Student: A phenylalanine sits on a helix at the edge of this site, beside a stretch of leucines, valines and methionines. The target is the DNA-binding protein HU from Mycoplasmopsis cynos: MTKKDFVAQVAEMTEDTLNLSPKQVNEVLETMLFVLKEQLLIEDSVRLSHFGIFSTVVKPQRTIINRFTKQEQVVPQKRIIKYKPSKYLRDLINFK

The starting design is a 68-residue minibinder: QSKKDEAVEIIALMISIMFEIMKNSKKFSEETKNRVIDHLEKLKAAVEEGNPELAEKIEEFLEFLRSL

In silico complex, binder last:
Amino acid sequence: MTKKDFVAQVAEMTEDTLNLSPKQVNEVLETMLFVLKEQLLIEDSVRLSHFGIFSTVVKPQRTIINRFTKQEQVVPQKRIIKYKPSKYLRDLINFK
Amino acid sequence: QSKKDEAVEIIALMISIMFEIMKNSKKFSEETKNRVIDHLEKLKAAVEEGNPELAEKIEEFLEFLRSL
């Protein structure tokens, strides 16, 4: 399921109760994702109750031996995103 | 519970997630705050007639943001 398909489905399901267009539903979703992304850049972690924790981790710069050139190669520092699901969500997908 | 009730809960959940993130934040830019306020005002107007309870939850979030 794509984001577009999800948005269209939610808009169809809410038509009689909220009267939101697909564009309006997309705006809610994009605003939520914008807030989450902004927070990950600022705070390094975001906890969502009953869903899990998104966090960033810094992998330090390191030196490796390039297997093709046989020479030292510097791998620059980078940040990666990690997600730890909550127990609630893990239980939910196992029908508990 | 019907799928229509579940879909309304999806919209409510997205709003609640934004509120949780911003309430627990140590800081947000003025631009980010104003962007969310503008969006929520439009959303409240759109849902107010069909679901006053949801509109009230949106207003609670707006009051929080405006107090910052």

How do they fit together?

Tutor: The binder's first helix lies along that hydrophobic stretch, a loop passes target Q39 and E43, and the second helix reaches the phenylalanine, F34. All structures and binding outcomes here are predictions, with no experiment behind them. Each round mutates the parent, the best binder so far.

Student: The first round is V8Y+R35Q. Binder V8 rests on target L18, and R35 on target F34. Beneficial, detrimental or neutral?

Tutor: Strongly detrimental in the prediction, with no reliable docking. Tyrosine may be too bulky beside L18, or glutamine may cover F34 poorly; the pair can't be separated.

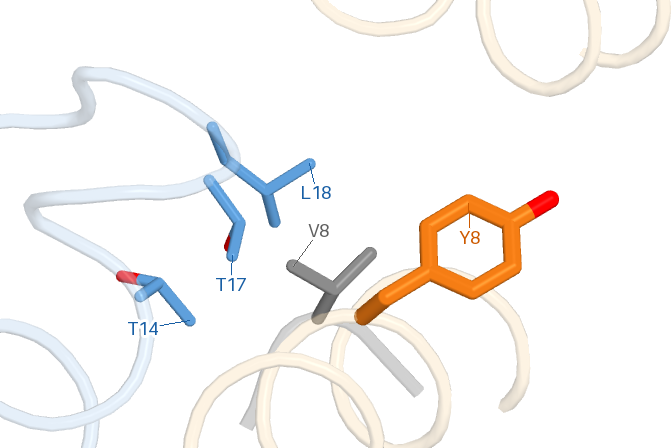
V8Y near target T14, T17 and L18, with the old side chain gray, the new one orange and target residues blue. These views use one predicted model apiece and draw its polar contacts as dashes; the text follows the consensus of the predictions, so the two can differ.

Student: Binder K27, in the loop, lies against target I42. Is K27L going to bind worse?

Tutor: Yes, it is predicted to. Leucine still touches I42, and binder S29 gains a hydrogen bond to target E38, so the contacts don't explain the decline.

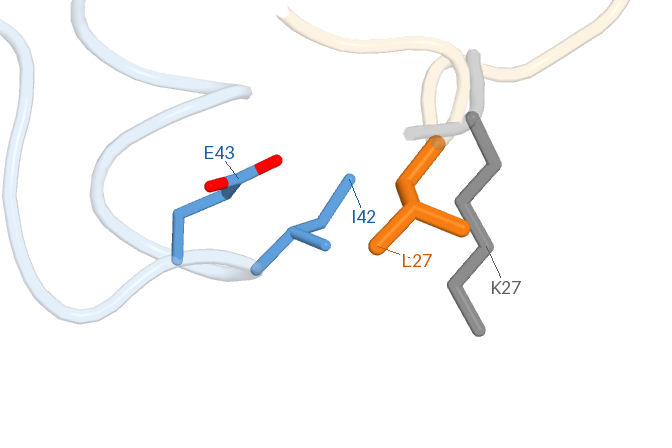
K27L beside target I42 and E43.

Student: R35E reverses the charge of the arginine on target F34. Affinity-enhancing, affinity-reducing or neutral?

Tutor: Affinity-reducing, as modelled. Glutamate only grazes F34, and binder H39 loses target E27 and V28. Arginine's long chain and flat, positive tip probably suit an aromatic ring better than a shorter acid does.

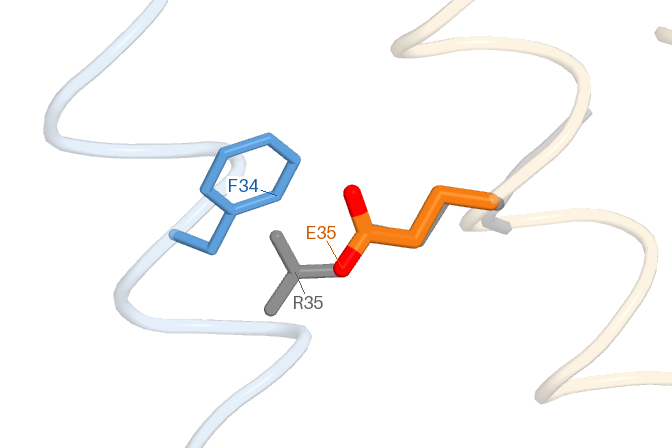
R35E beside target F34.

Student: Binder A7 touches target M13, while E20 contacts target L48 and hydrogen-bonds to S49, including its backbone. Is A7V+E20Q worth it?

Tutor: Probably not; predicted binding falls sharply, and no convincing complex forms. Valine could crowd M13, or the amide could be a poorer hydrogen-bond acceptor than the carboxylate.

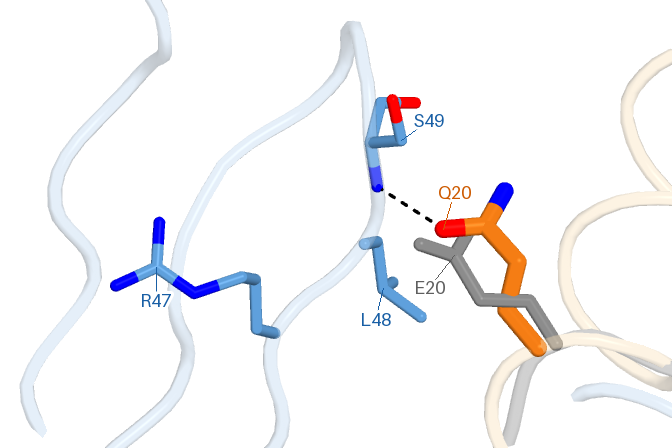
E20Q near target R47, L48 and S49.

Student: Binder K3 just brushes target M13, and R35 lies on target F34. Which label fits K3E+R35D?

Tutor: Detrimental, by a large predicted margin, with no dependable pose. Aspartate may repeat glutamate's trouble at F34, though K3E could contribute too.

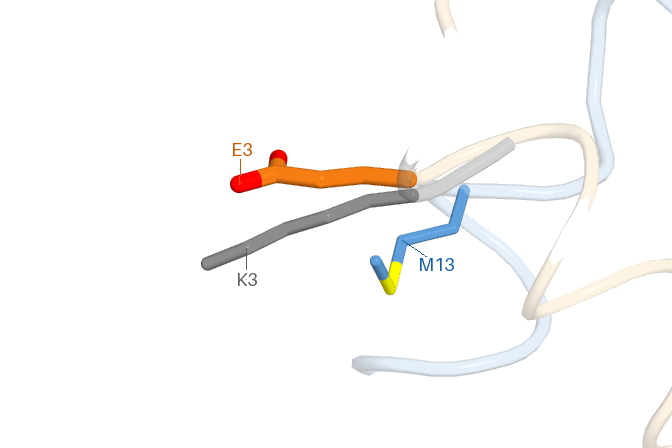
K3E near target M13.

Student: Binder K4 forms a salt bridge with target D16, and I10 packs against target V10. Will K4L+I10Q bind worse?

Tutor: Yes, far worse in the model, which cannot place it confidently. Putting polar glutamine against a valine is a plausible cause, but K4 changes as well.

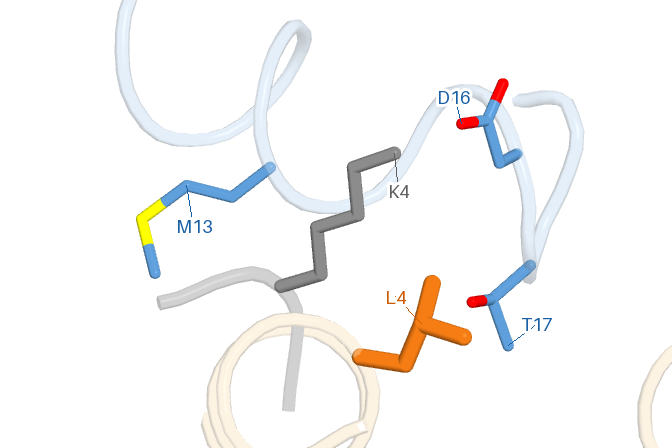
K4L near target M13, D16 and T17.

Student: Binder S25, in the loop, hydrogen-bonds to target Q39. How would you classify S25L?

Tutor: As strongly affinity-reducing in the prediction; the binder finds no settled position. Leucine removes the hydroxyl and adds bulk, probably more than this polar corner can hold.

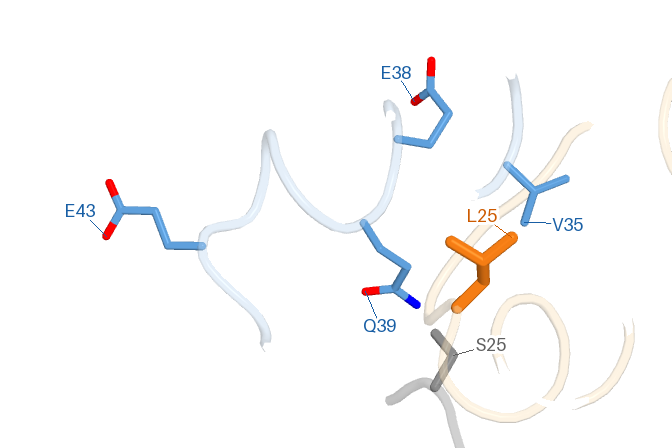
S25L among target V35, E38, Q39 and E43.

Student: I'm thinking about I10L, at the isoleucine touching target V10. Worth it?

Tutor: Probably not; binding is predicted to fall. Leucine contacts target F6 instead of V10, and binder E20 loses its packing against target S49. The two side chains are the same size, so branching seems to matter.

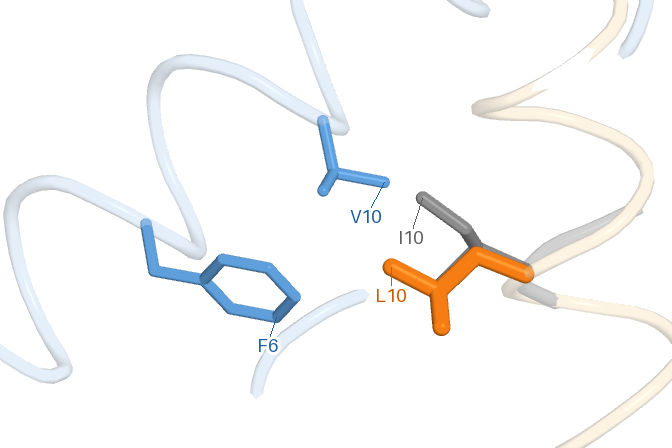
I10L beside target F6 and V10.

Student: Next is A7I+F28G+L43V. Binder A7 meets target M13, F28 skims target Q39, and L43 rests on target L20 and V28. Your label?

Tutor: Heavily detrimental, as computed, with no trustworthy arrangement. Isoleucine might crowd the target, glycine might loosen the loop, and valine might fall short of leucine's partners. None is tested alone.

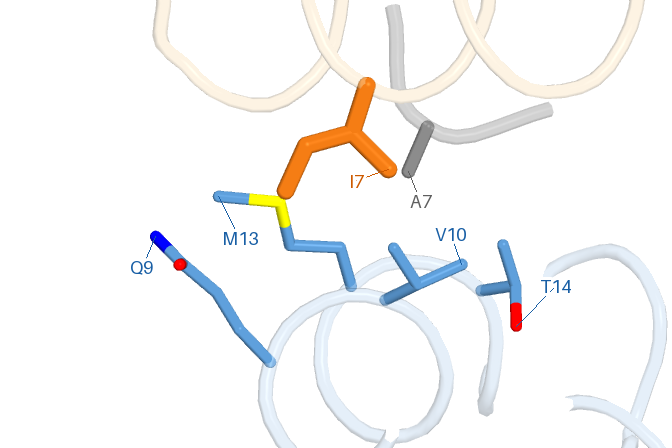
A7I laid onto the earlier design's pose, near target Q9, V10, M13 and T14.

Student: Binder M22, late in the first helix, covers target V35. Does M22D bind worse?

Tutor: Yes, much worse by prediction, and it no longer docks reliably. Aspartate likely swaps a hydrophobic contact for a charge that is costly to bury.

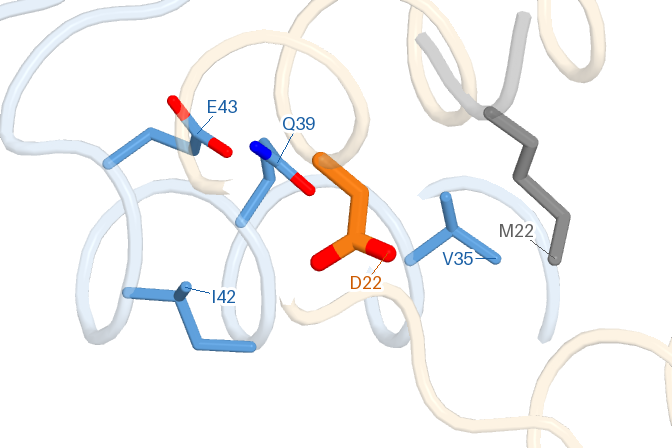
M22D laid onto the earlier design's pose, near target V35, Q39, I42 and E43.

Student: K4F replaces the lysine paired with target D16. Does it enhance affinity, reduce it or neither?

Tutor: Neither; the prediction is about level. Phenylalanine lies against D16 without a salt bridge, while binder I11 loses target V10 and H39 loses target E27 and V28. The bridge looks dispensable, perhaps because water competes for exposed charges.

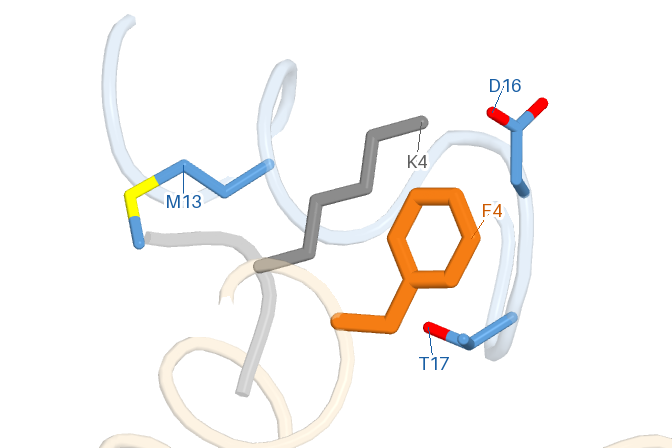
K4F beside target M13, D16 and T17.

Student: Is E20V worthwhile? That glutamate touches target L48 and hydrogen-bonds to S49.

Tutor: Probably not; a steep drop is predicted, without a credible pose. Valine's side chain cannot hydrogen-bond. Together with the glutamine variant, this suggests that the carboxylate anchors the helix at S49.

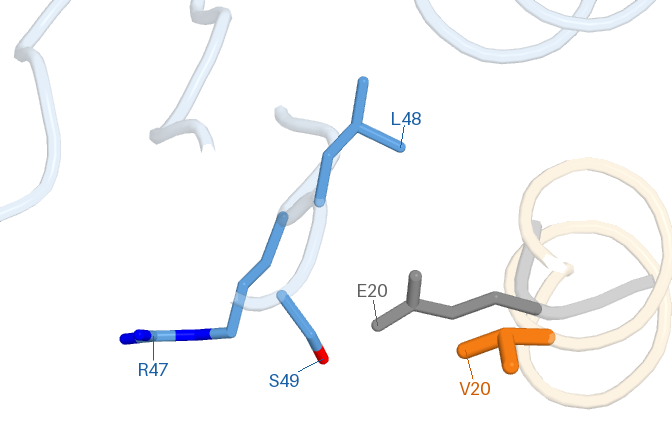
E20V laid onto the earlier design's pose, near target R47, L48 and S49.

Student: K4A also removes the salt bridge to target D16. Beneficial, detrimental or neutral?

Tutor: Beneficial in the prediction, and it becomes the parent. Alanine only brushes target M13 and T17, and binder E6 now meets M13. Binder I11, H39 and N51 lose target V10, V28 and L18, respectively, so contacts alone don't explain the gain. Alanine may help by stabilizing the helix.

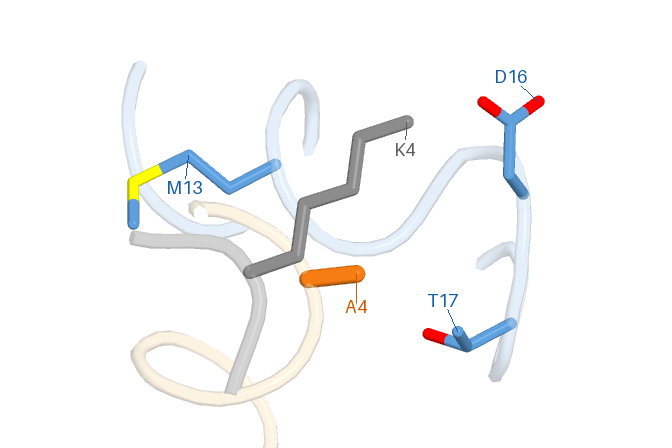
K4A beside target M13, D16 and T17.

Student: In this parent, binder I11 sits against target L20 and V25, and G50 grazes target T17 and L18. Will I11F+G50T bind worse?

Tutor: Yes, far worse as modelled, with the docking left uncertain. The ring may overfill isoleucine's hydrophobic niche, though branched threonine could also disturb the second helix.

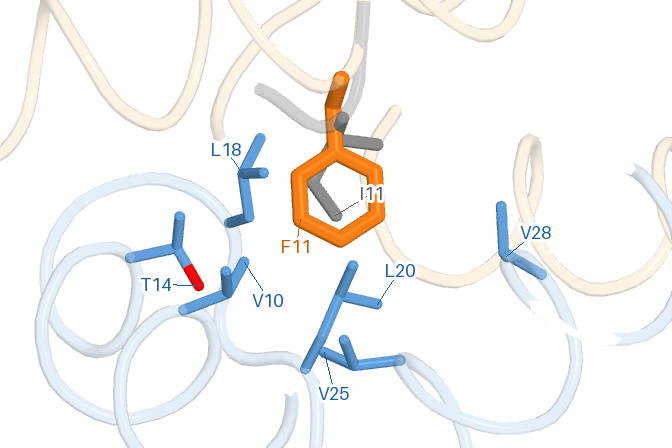
I11F among target V10, T14, L18, L20, V25 and V28.

Student: Binder E6 touches target M13, and I10 touches target V10. How do you classify E6Q+I10W?

Tutor: Affinity-reducing, by prediction. Glutamine keeps no steady contact, and tryptophan turns to target F6. Binder A7 trades target T14 for V10, while I11 regains V10 and N51 regains L18. The shift to F6 echoes I10L, although E6Q may share the blame.

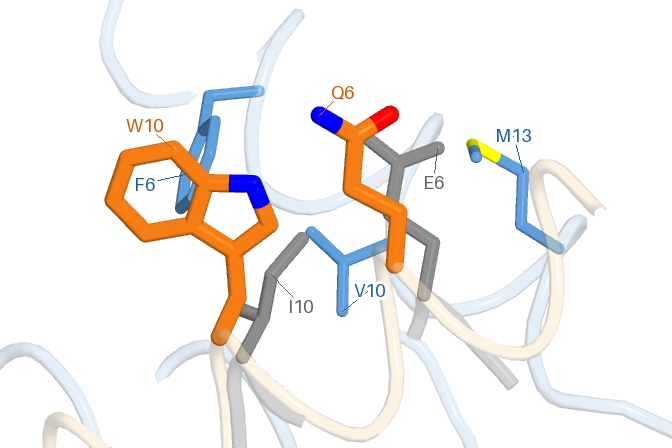
E6Q+I10W near target F6, V10 and M13.

Student: What about K3R+K27S+E31Y? Binder K3 now rests on target M13, K27 touches target I42 and hydrogen-bonds through its backbone to Q39, and E31 has no lasting contact. Worth it?

Tutor: Probably, yes. A gain in binding is predicted, and this becomes the parent. Arginine keeps M13, serine gives up I42 but bonds through its backbone to Q39 and E43, and tyrosine packs against target F34. Binder M18 adds target V35 and H39 recovers V28, while T32 loses target E38. Aromatic packing on F34 is an appealing explanation, but the credit belongs to the set.

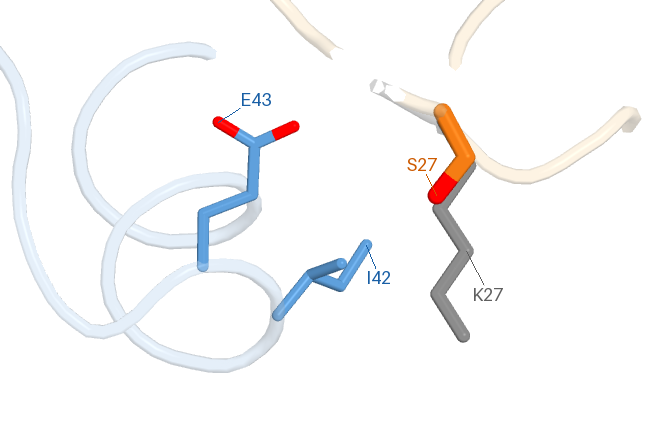
K27S beside target I42 and E43.

Student: R3H+I10T changes the arginine on target M13 and the isoleucine on target V10. Which label?

Tutor: Detrimental, as computed. Histidine hardly reaches M13, and threonine only skims target F6 and V10. Binder E6 also loses M13, though I11 regains V10 and N51 regains L18. Both replacements are smaller and probably leave hydrophobic surface less covered.

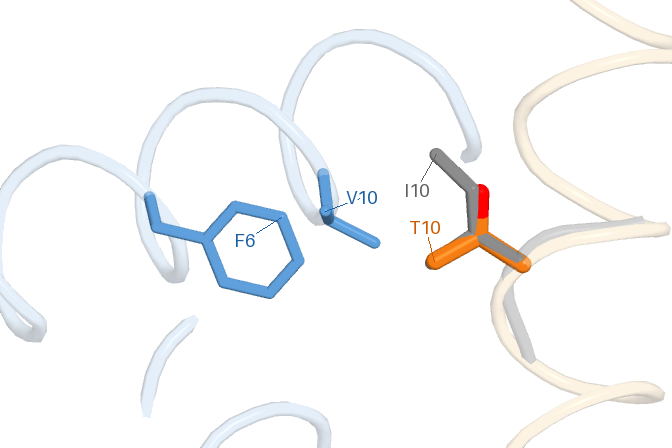
I10T beside target F6 and V10.

Student: Binder A7 contacts target M13 and T14, and G50 barely reaches target T17. Is A7G+G50K going to bind worse?

Tutor: No, it is predicted to bind better, and it becomes the parent. Glycine lightly touches target V10, M13 and T14, while lysine lies along T17 and L18. Binder I11 regains V10 and N51 regains L18; E6 loses M13, and S27 loses its bond to target E43. Glycine may let the helix settle closer, or lysine's long chain may supply useful packing.

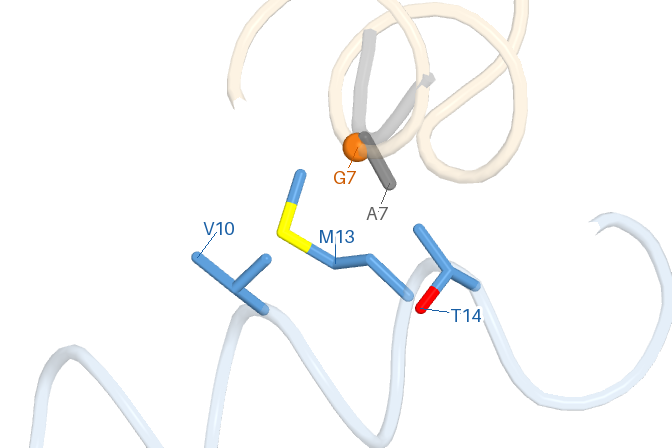
A7G beside target V10, M13 and T14.

Student: Binder S25 hydrogen-bonds to target Q39, T32 touches target F34, and H39 lies on target E27, V28 and T31. Classify S25A+T32L+H39Q.

Tutor: Neutral, as predicted, so the parent stays. Alanine loses the hydrogen bond, leucine spreads over target F34, V35 and E38, and glutamine keeps histidine's partners. Binder M14 gains target F6, K26 packs against E43, and K50 bonds to the backbone of target D16. Gains may offset losses, and alanine's tolerance hints that bulk was the problem in S25L.

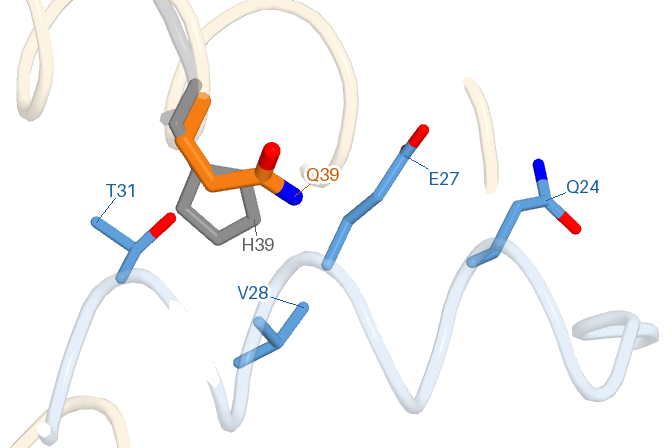
H39Q near target Q24, E27, V28 and T31.

Student: Which design comes out best overall?

Tutor: The one carrying K3R+K4A+A7G+K27S+E31Y+G50K, with a confidently modelled interface and far better predicted binding than the start: QSRADEGVEIIALMISIMFEIMKNSKSFSEYTKNRVIDHLEKLKAAVEEKNPELAEKIEEFLEFLRSL

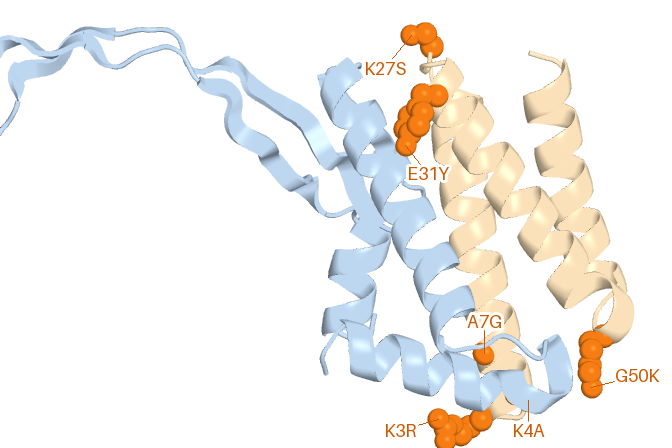
The final complex, with the target pale blue, the binder pale orange and side chains that differ from the start as orange spheres.

Student: So what does this target want from a binder?

Tutor: The predictions favor a hydrophobic helix face. Binder I11, M14, I17, M18, I21 and M22 cover the surface running from target V10 and L18 through M32 and V35 to L48, supported by V8, L43 and V47. Several of these are never mutated, so their importance is inferred from contacts. Isoleucine is preferred at binder position 10, against target V10, and glutamate at 20, bonded to target S49. Arginine at 35 suits target F34.

The models also favor small residues at binder positions 4 and 25. Glycine at 7, serine at 27, tyrosine at 31 beside target F34 and lysine at 50 along target L18 look helpful, but only on the evidence of combinations. The salt bridge to target D16 appears unnecessary. Predicted binding suffers with an acid at 22 or 35, valine at 20, or leucine at 10, 25 or 27, and larger side chains at 7, 8 and 11 remain suspect.